The surface covered by the binder ran along a β-strand of the target, continued through the loop after it, and took in the end of a helix and the loop beyond. The target was a DUF4907 domain-containing protein from Flavobacterium, and the binder was a 90-residue miniprotein.

Target sequence: MTTKINNYYRCIKLYSTIAVLLLLTSSCNTKQTNAPQSTVYRAGSGFGYSISIKGKLLIKQDFIPGIEGNTAFCDSLDAVKVSNCVIDKIKHKQMPGITQQDLDSLKIKTKC

Starting binder: GDEDESGYANDVLELFSEDGDYTIEAEWKGRDEAKVKAADALIGRLIRAFAFDSENADEILDEVEEEMKELAEKYKDDPDFKLKVKIKKN

In silico complex, binder last:
């Protein structure tokens, strides 16, 4: 009966397995990317967005673009949708303006 | 009627240079798609310069500012077109 030696080897193998698992979980550095990133914030009675690159502010947008008037977004999800649309346009060197057709396609609420 | 507002744009935003040297508040709006797209292209050029070409951003800003002034003067008598750009040097 050599069960005591087997217990030592099982502990060593378990530590080795745990060490490998910890290495897999500890190396997830948040990549500081050159890609534009959006942040949504409260603006007046609604929401706006900002777009940053390399952690530096590039655009601040307090109002729903593409409609008449200075109306903040009704909710944060709509601000996210439009900000991602603008980011996509910037990345693909398209004209960054948001039209009423863009707002309709994204199903943005324009009356709160 | 009111459905004839195709091409309508109305936007006010703030742009920030990478080094914080400039803050630009831009407003452009209108009902004529071609005029709005001309303004939109100039704003897009500024955004891309500040985002991806900061070494040339000051030169591009000077060029775009002159082109915006020309565009605004060209259409100054059009009541349905507005292009205002306010540049703040920090």
């Amino acid at each position: 009966m050599t069960t005591k030696i087997n217990n030592y080897y099982r502990c060593i193998k378990l530590y080795s397995t745990i060490a490998v698992l910890l290495l897999l979980t500890s190396s997830c550095n948040t990549k500081q990317t050159n890609a534009p990133q959006s942040t949504v914030y409260r603006a007046g009675s609604g929401f706006g967005y900002s777009i940053s690159i390399k952690g530096k502010l590039l655009i601040k947008q307090d109002f729903i673009p593409g409609i008449e008037g200075n109306t903040a977004f009704c909710d944060s999800l709509d601000a996210v949708k439009v900000s991602n649309c603008v980011i996509d346009k910037i990345k693909h060197k398209q004209m960054p303006g948001i039209t009423q057709q863009d707002l309709d396609s994204l199903k943005i609420k324009t009356k709160c | 009627g009111d459905e004839d507002e195709s091409g309508y744009a109305n936007d006010v935003l703030e742009l920030f240079s990478e080094d914080g040297d400039y803050t630009i508040e831009a407003e452009w709006k209108g009902r004529d798609e071609a005029k709005v797209k001309a303004a939109d292209a100039l704003i897009g050029r500024l955004i891309r310069a500040f985002a991806f070409d900061s070494e040339n951003a000051d030169e591009i800003l000077d060029e775009v500012e002159e082109e915006m002034k020309e565009l605004a003067e060209k259409y100054k008598d059009d009541p349905d077109f507005k292009l205002k750009v306010k540049i703040k040097k920090n």

At the start, the binder's first strand paired with the target's strand around L58 to Q61, while its first helix lay against the target's I90 and the loop from K93 to G97. All structures and binding effects here were model predictions and should not be taken as experimental findings. Each trial made one or two replacements in the incumbent, the best binder up to that point.

## Trial 1: position 16

The first replacement was F to M at position 16, in the binder's first strand. F16 lay against the target's L57, L58 and K60 and shared a backbone hydrogen bond with L58. When we introduced M, what we saw was looser predicted binding. M16 kept the backbone bond, but its packing shrank to L57, and the binder's N10 and A51 also lost contacts. A flexible chain probably covered this patch less well than a flat ring.

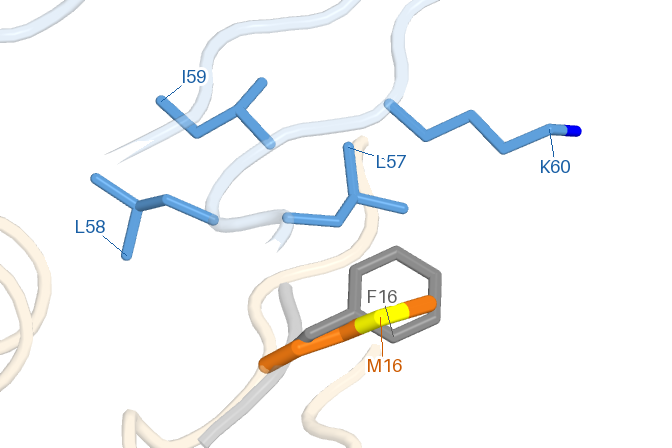
F to M at position 16 beside the target's L57 to K60, with the old side chain gray, the new one orange and target residues blue. Each close-up shows one of several predicted models, with close polar atoms joined by dashes; only those that persist from model to model count as bonds in the text.

## Trial 2: position 16

The same ring, resting on the target's L57, L58 and K60, was replaced again: F to K at position 16. With K, the binder appeared in the model to bind less tightly. K16 reached L57 and K60 but lost L58, backbone bond included. A positive charge beside the target's K60 may have added to the cost of losing the ring.

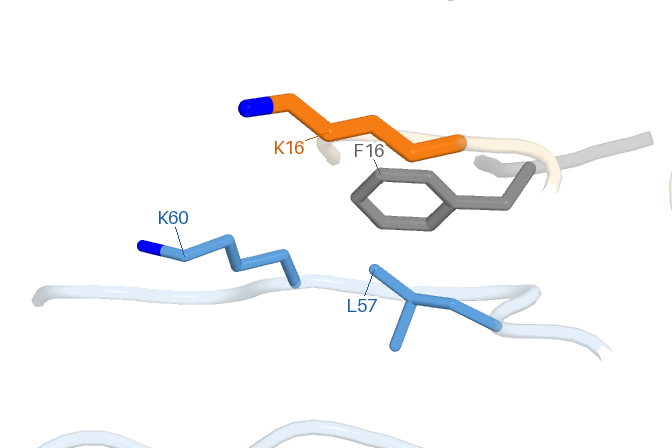
F to K at position 16, with the target's L57 and K60.

## Trial 3: positions 13 and 14

This trial combined L to N at position 13 with E to A at position 14. L13 only grazed the target's K60 and Q61, while E14 paired with K60 backbone to backbone. Predicted binding deteriorated sharply, and the model could not place the binder reliably. Both new residues tend to favor strands less than the old ones, which may have disturbed the pairing, but neither could be blamed alone.

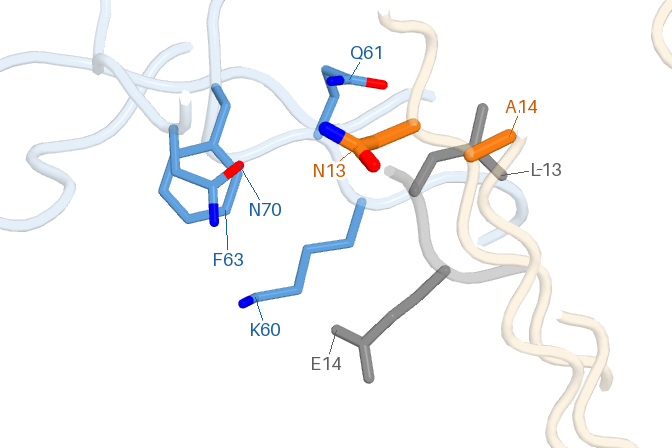
L to N at position 13 and E to A at position 14, with the target's K60, Q61, F63 and N70.

## Trial 4: positions 10 and 40

The replacements were N to Q at position 10 and D to N at position 40. In the strand, N10 hydrogen-bonded to the backbone of the target's G66 and I67 and lay against I67. In the helix, D40 touched the target's M95 and bonded to the backbone of G97. When we introduced both, we saw tighter predicted binding, and this variant became the incumbent.

Q10 paired with the backbone of G66 and I67, rested against E68 and G69, and hydrogen-bonded to N70 and the G69 backbone. N40 sat against M95 and G97, and the binder's R48 gained a bond to the backbone of the target's I90. Longer reach at 10 and loss of charge at 40 were both plausible causes, which this trial could not separate.

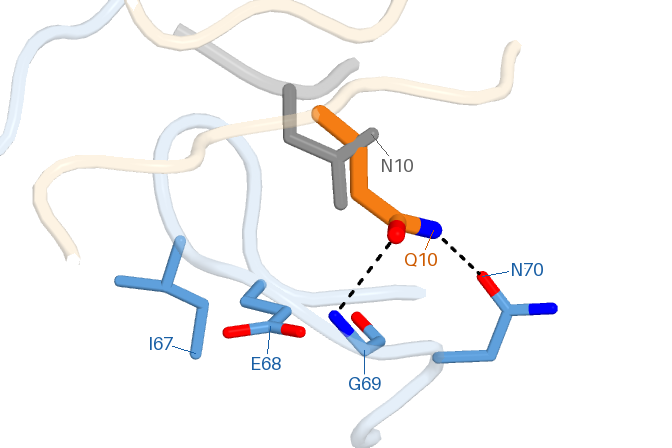
N to Q at position 10, with the target's I67 to N70.

## Trial 5: positions 16 and 40

Next came F to L at position 16 with N to A at position 40. F16 covered the target's L57, L58 and K60, and N40 touched M95 and G97. With these replacements, the binder appeared to bind far less tightly, and no dependable arrangement was predicted. Losing the ring fitted the earlier results, although shortening position 40 could also have contributed.

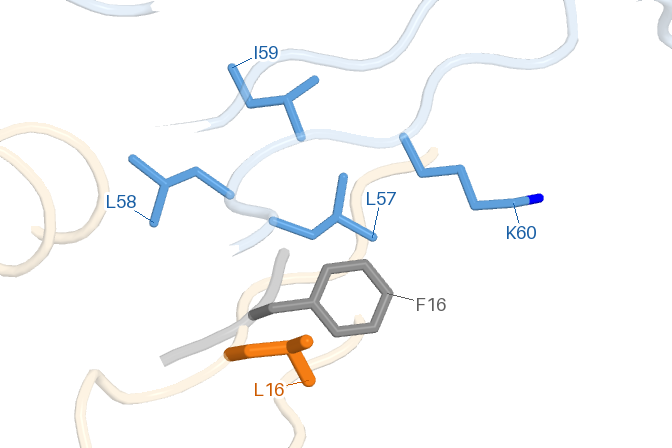
F to L at position 16, with the target's L57 to K60.

## Trial 6: positions 16 and 48

Here F to G at position 16 accompanied R to Y at position 48. F16 lay on the target's strand, while R48, in the helix, bonded to the backbone of the target's I90 and pressed against the similarly charged K93. Predicted binding deteriorated greatly, leaving the binder's placement uncertain. Glycine removed the side chain and probably loosened the strand, so the result said little about tyrosine at 48.

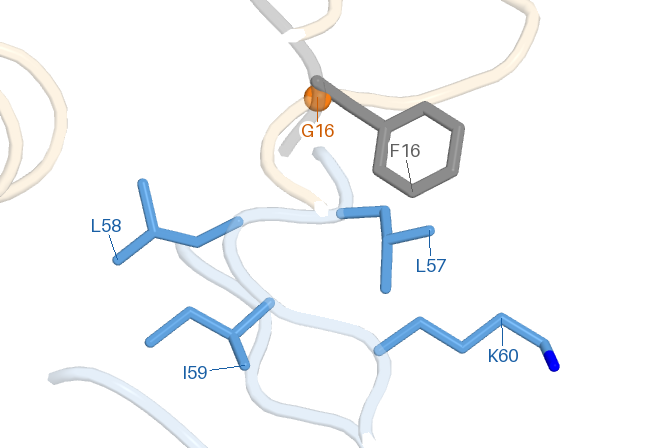
F to G at position 16, with the target's L57 to K60.

## Trial 7: position 18

The replacement was E to L at position 18, in the loop after the binder's first strand. E18 made a hydrogen bond with the target's K56 that involved the backbone. When we introduced L, we saw much looser predicted binding and no trustworthy complex. The lysine-rich surroundings may have suited an acidic residue better than a greasy one, though that bond alone did not explain so large a loss.

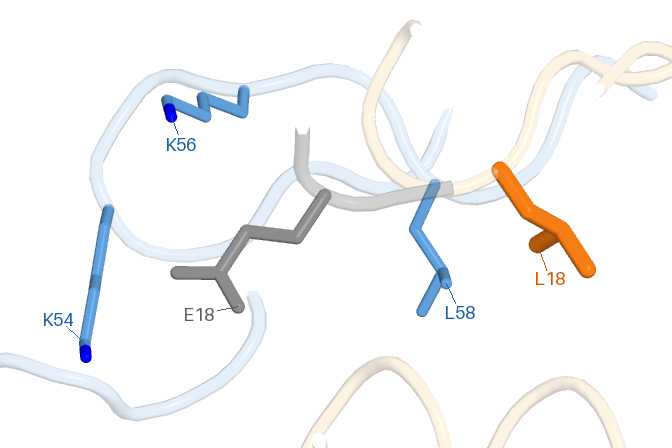
E to L at position 18, with the target's K54, K56 and L58.

## Trial 8: position 48

This trial made R to E at position 48, where the arginine bonded to the backbone of the target's I90 and sat close to the positive K93. With E, the binder appeared in the prediction to bind far less tightly and found no settled position. Opposite charges might have been expected to attract, but the carboxylate was probably a poor match for nonpolar I90 and the backbone carbonyls at the helix end.

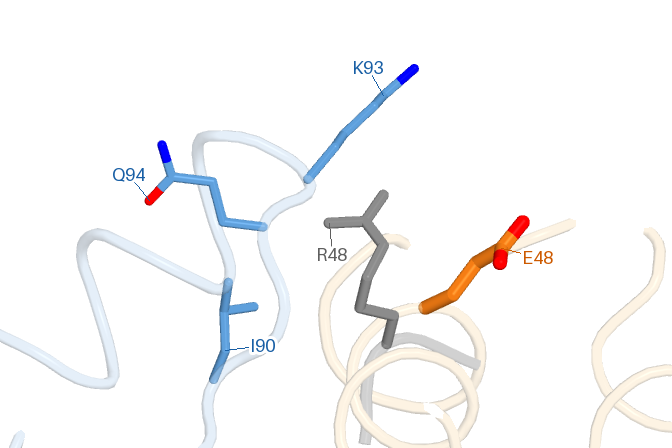
R to E at position 48, with the target's I90, K93 and Q94.

## Trial 9: position 10

The replacement was Q to T at position 10, whose glutamine engaged the target's loop from G66 to N70. Predicted binding deteriorated. T10 kept the backbone bond to G66 and touched I67 and E68, but lost the hydrogen bonds to I67, G69 and N70. Threonine was probably too short to reach along the loop, as the original asparagine had seemed to be.

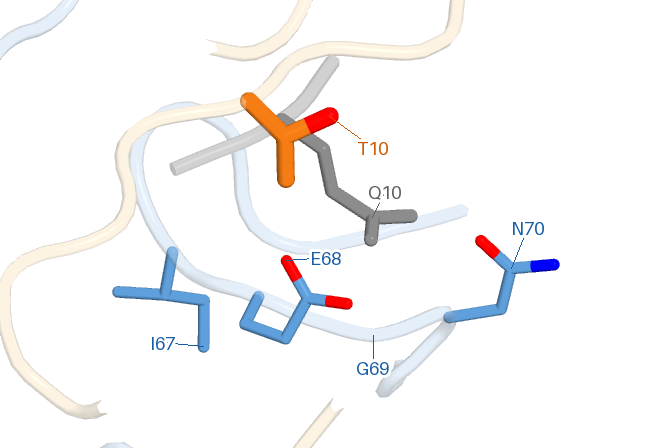
Q to T at position 10, with the target's I67 to N70.

## Trial 10: position 44

Next was G to M at position 44, a helix position that just brushed the target's P96. When we introduced M, we saw far looser predicted binding, with no reliable placement. Glycine probably let the helix approach the target's loop closely, leaving no room for a long side chain. A light contact did not necessarily mean spare space.

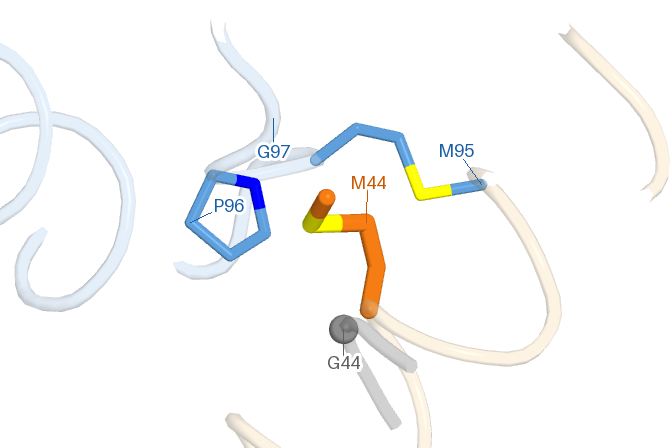
G to M at position 44, with the target's M95, P96 and G97.

## Trial 11: position 15

The replacement was L to V at position 15, a strand residue then in only marginal contact with the target's L58 and I59. With V, the binder appeared in the model to bind more tightly, and it became the incumbent. V15 merely skimmed L58, and the binder's I47 lost contact with the target's P96, so the contacts did not explain the gain. Valine's preference for β-strands may have steadied the pairing edge.

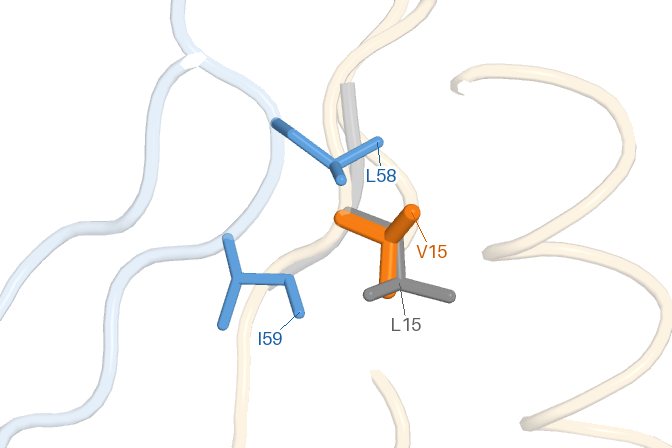
L to V at position 15, with the target's L58 and I59.

## Trial 12: position 40

N to D at position 40 restored the starting residue, in place of an asparagine that now rested against the target's G97. Predicted binding deteriorated greatly. D40 regained M95 and the bond to the G97 backbone, yet the binder's A9 and Q10 lost some of their hold on the target's G66 to G69. This isolated a preference for the neutral amide, perhaps because a charge was costly to bury against the loop.

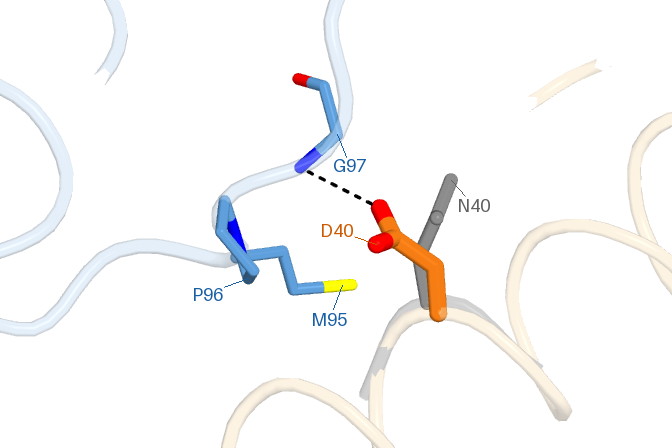
N to D at position 40, with the target's M95, P96 and G97.

## Trial 13: position 11

The replacement was D to Y at position 11. D11 hydrogen-bonded to the target's Q61 and nestled against P65. When we introduced Y, we saw much looser predicted binding, and the model could not settle on a complex. The bulky ring probably crowded a spot suited to a short polar group and gave up the bond to Q61.

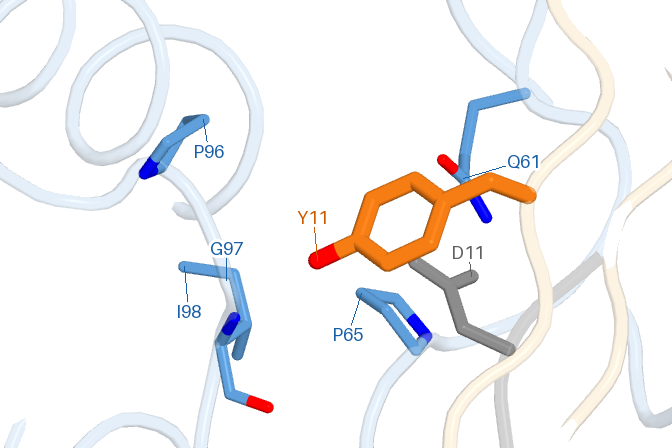
D to Y at position 11, with the target's Q61, P65, P96, G97 and I98.

## Trial 14: position 48

This trial made R to L at position 48. In the incumbent, R48 leaned on the target's K93 and bonded to the backbone of Q94. With L, the binder appeared in the prediction to bind more tightly, and it became the incumbent. L48 lay against I90 and K93, while the binder's I47 recovered P96 and its F52 reached K93, although A51 lost L58. Given the glutamate result, this site seemed to prefer a nonpolar group to either charge, probably to cover I90 and the hydrocarbon stem of K93.

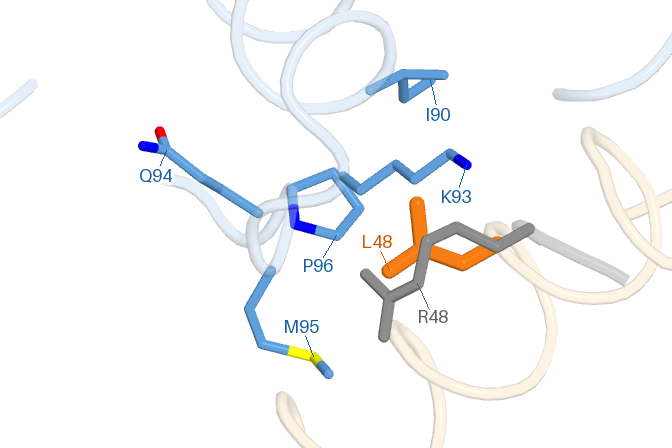
R to L at position 48, with the target's I90 and K93 to P96.

## Trial 15: position 17

The replacement was S to P at position 17, a loop residue that lightly touched the target's L57. Predicted binding deteriorated sharply. P17 made no consistent contact, and the binder's A9 lost the target's G66. Proline restricts the backbone and lacks an amide hydrogen, so it may have distorted the exit from the paired strand.

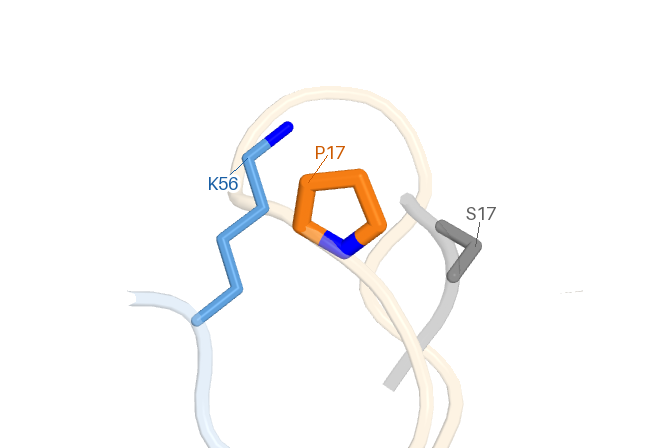
S to P at position 17, with the target's K56.

## Trial 16: position 9

Next came A to Q at position 9, where alanine sat against the target's G66. When we introduced Q, we saw essentially steady predicted binding, and the incumbent kept its alanine. Q9 touched the same glycine and nothing new, so its extra length apparently went unused.

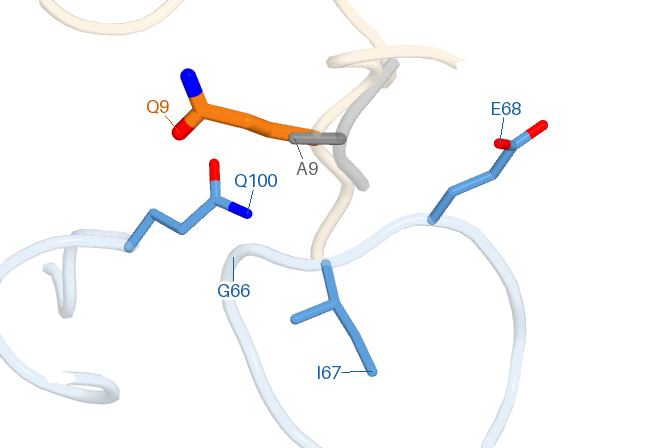
A to Q at position 9, with the target's G66, I67, E68 and Q100.

## Trial 17: position 13

The replacement was L to I at position 13, which had only glancing contact with the target's I59, K60 and Q61. With I, the binder appeared in the model to bind about as tightly, and the incumbent stood. I13 settled against I59, but the two similar hydrophobic side chains seemed interchangeable here.

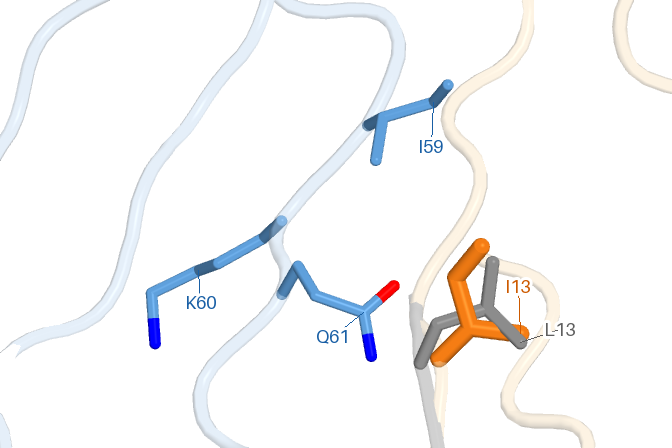
L to I at position 13, with the target's I59, K60 and Q61.

## Trial 18: position 41

This trial made A to E at position 41, a helix residue at the fringe of the target's M95. Predicted binding remained comparable, and the replacement was not kept. E41 also just brushed M95, probably leaving its charge exposed to water.

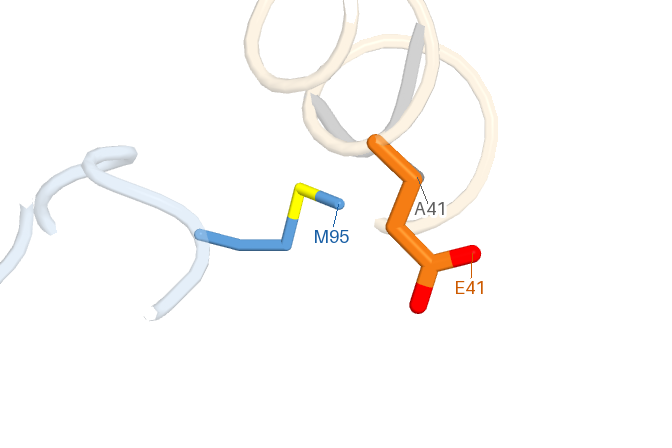
A to E at position 41, with the target's M95.

## Trial 19: position 8

The replacement was Y to L at position 8, in the loop before the binder's first strand, where tyrosine rested on the target's E68. When we introduced L, we saw far looser predicted binding. L8 only grazed I67 and E68, while the binder's A9 lost G66 and its F16 lost I59. The broad ring may have anchored this end of the strand in a way leucine could not.

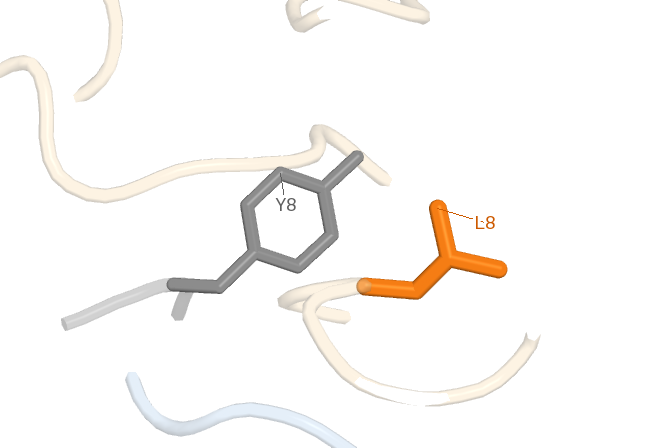
Y to L at position 8, with no target residue near enough to be drawn.

## What the target wanted

The best design was the incumbent from trial 14, carrying Q10, V15, N40 and L48. It was predicted to bind far better than the start, with a confidently modelled interface.

Final binder: GDEDESGYAQDVLEVFSEDGDYTIEAEWKGRDEAKVKAANALIGRLILAFAFDSENADEILDEVEEEMKELAEKYKDDPDFKLKVKIKKN

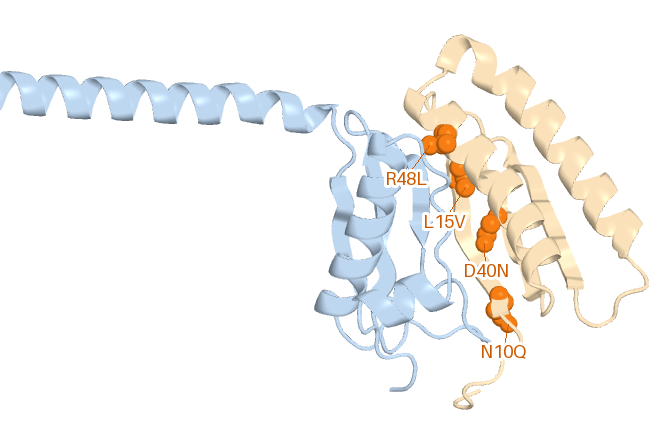
The whole final complex, with the target pale blue, the binder pale orange and the side chains that differ from the start as orange spheres.

The predictions favored a binder strand paired with the target through positions 10, 12, 14 and 16, with V at 15 beside them. Along that edge they favored aromatic rings at 8, against the target's E68, and at 16, over L57 to K60. Position 10 suited a long polar side chain reaching G69 and N70, and position 11 a short one bonding to Q61.

On the binder's helix, they favored a neutral amide at 40, glycine at 44 and leucine at 48. L48 joined I47 and F52, neither of which was varied, in a nonpolar patch around the target's I90, K93 and P96. Positions 9, 13 and 41 tolerated the single replacements tried. The predictions argued against losing either ring, adding bulk at 11 or 44, placing an acid at 40 or 48, and putting proline at 17 or leucine at 18.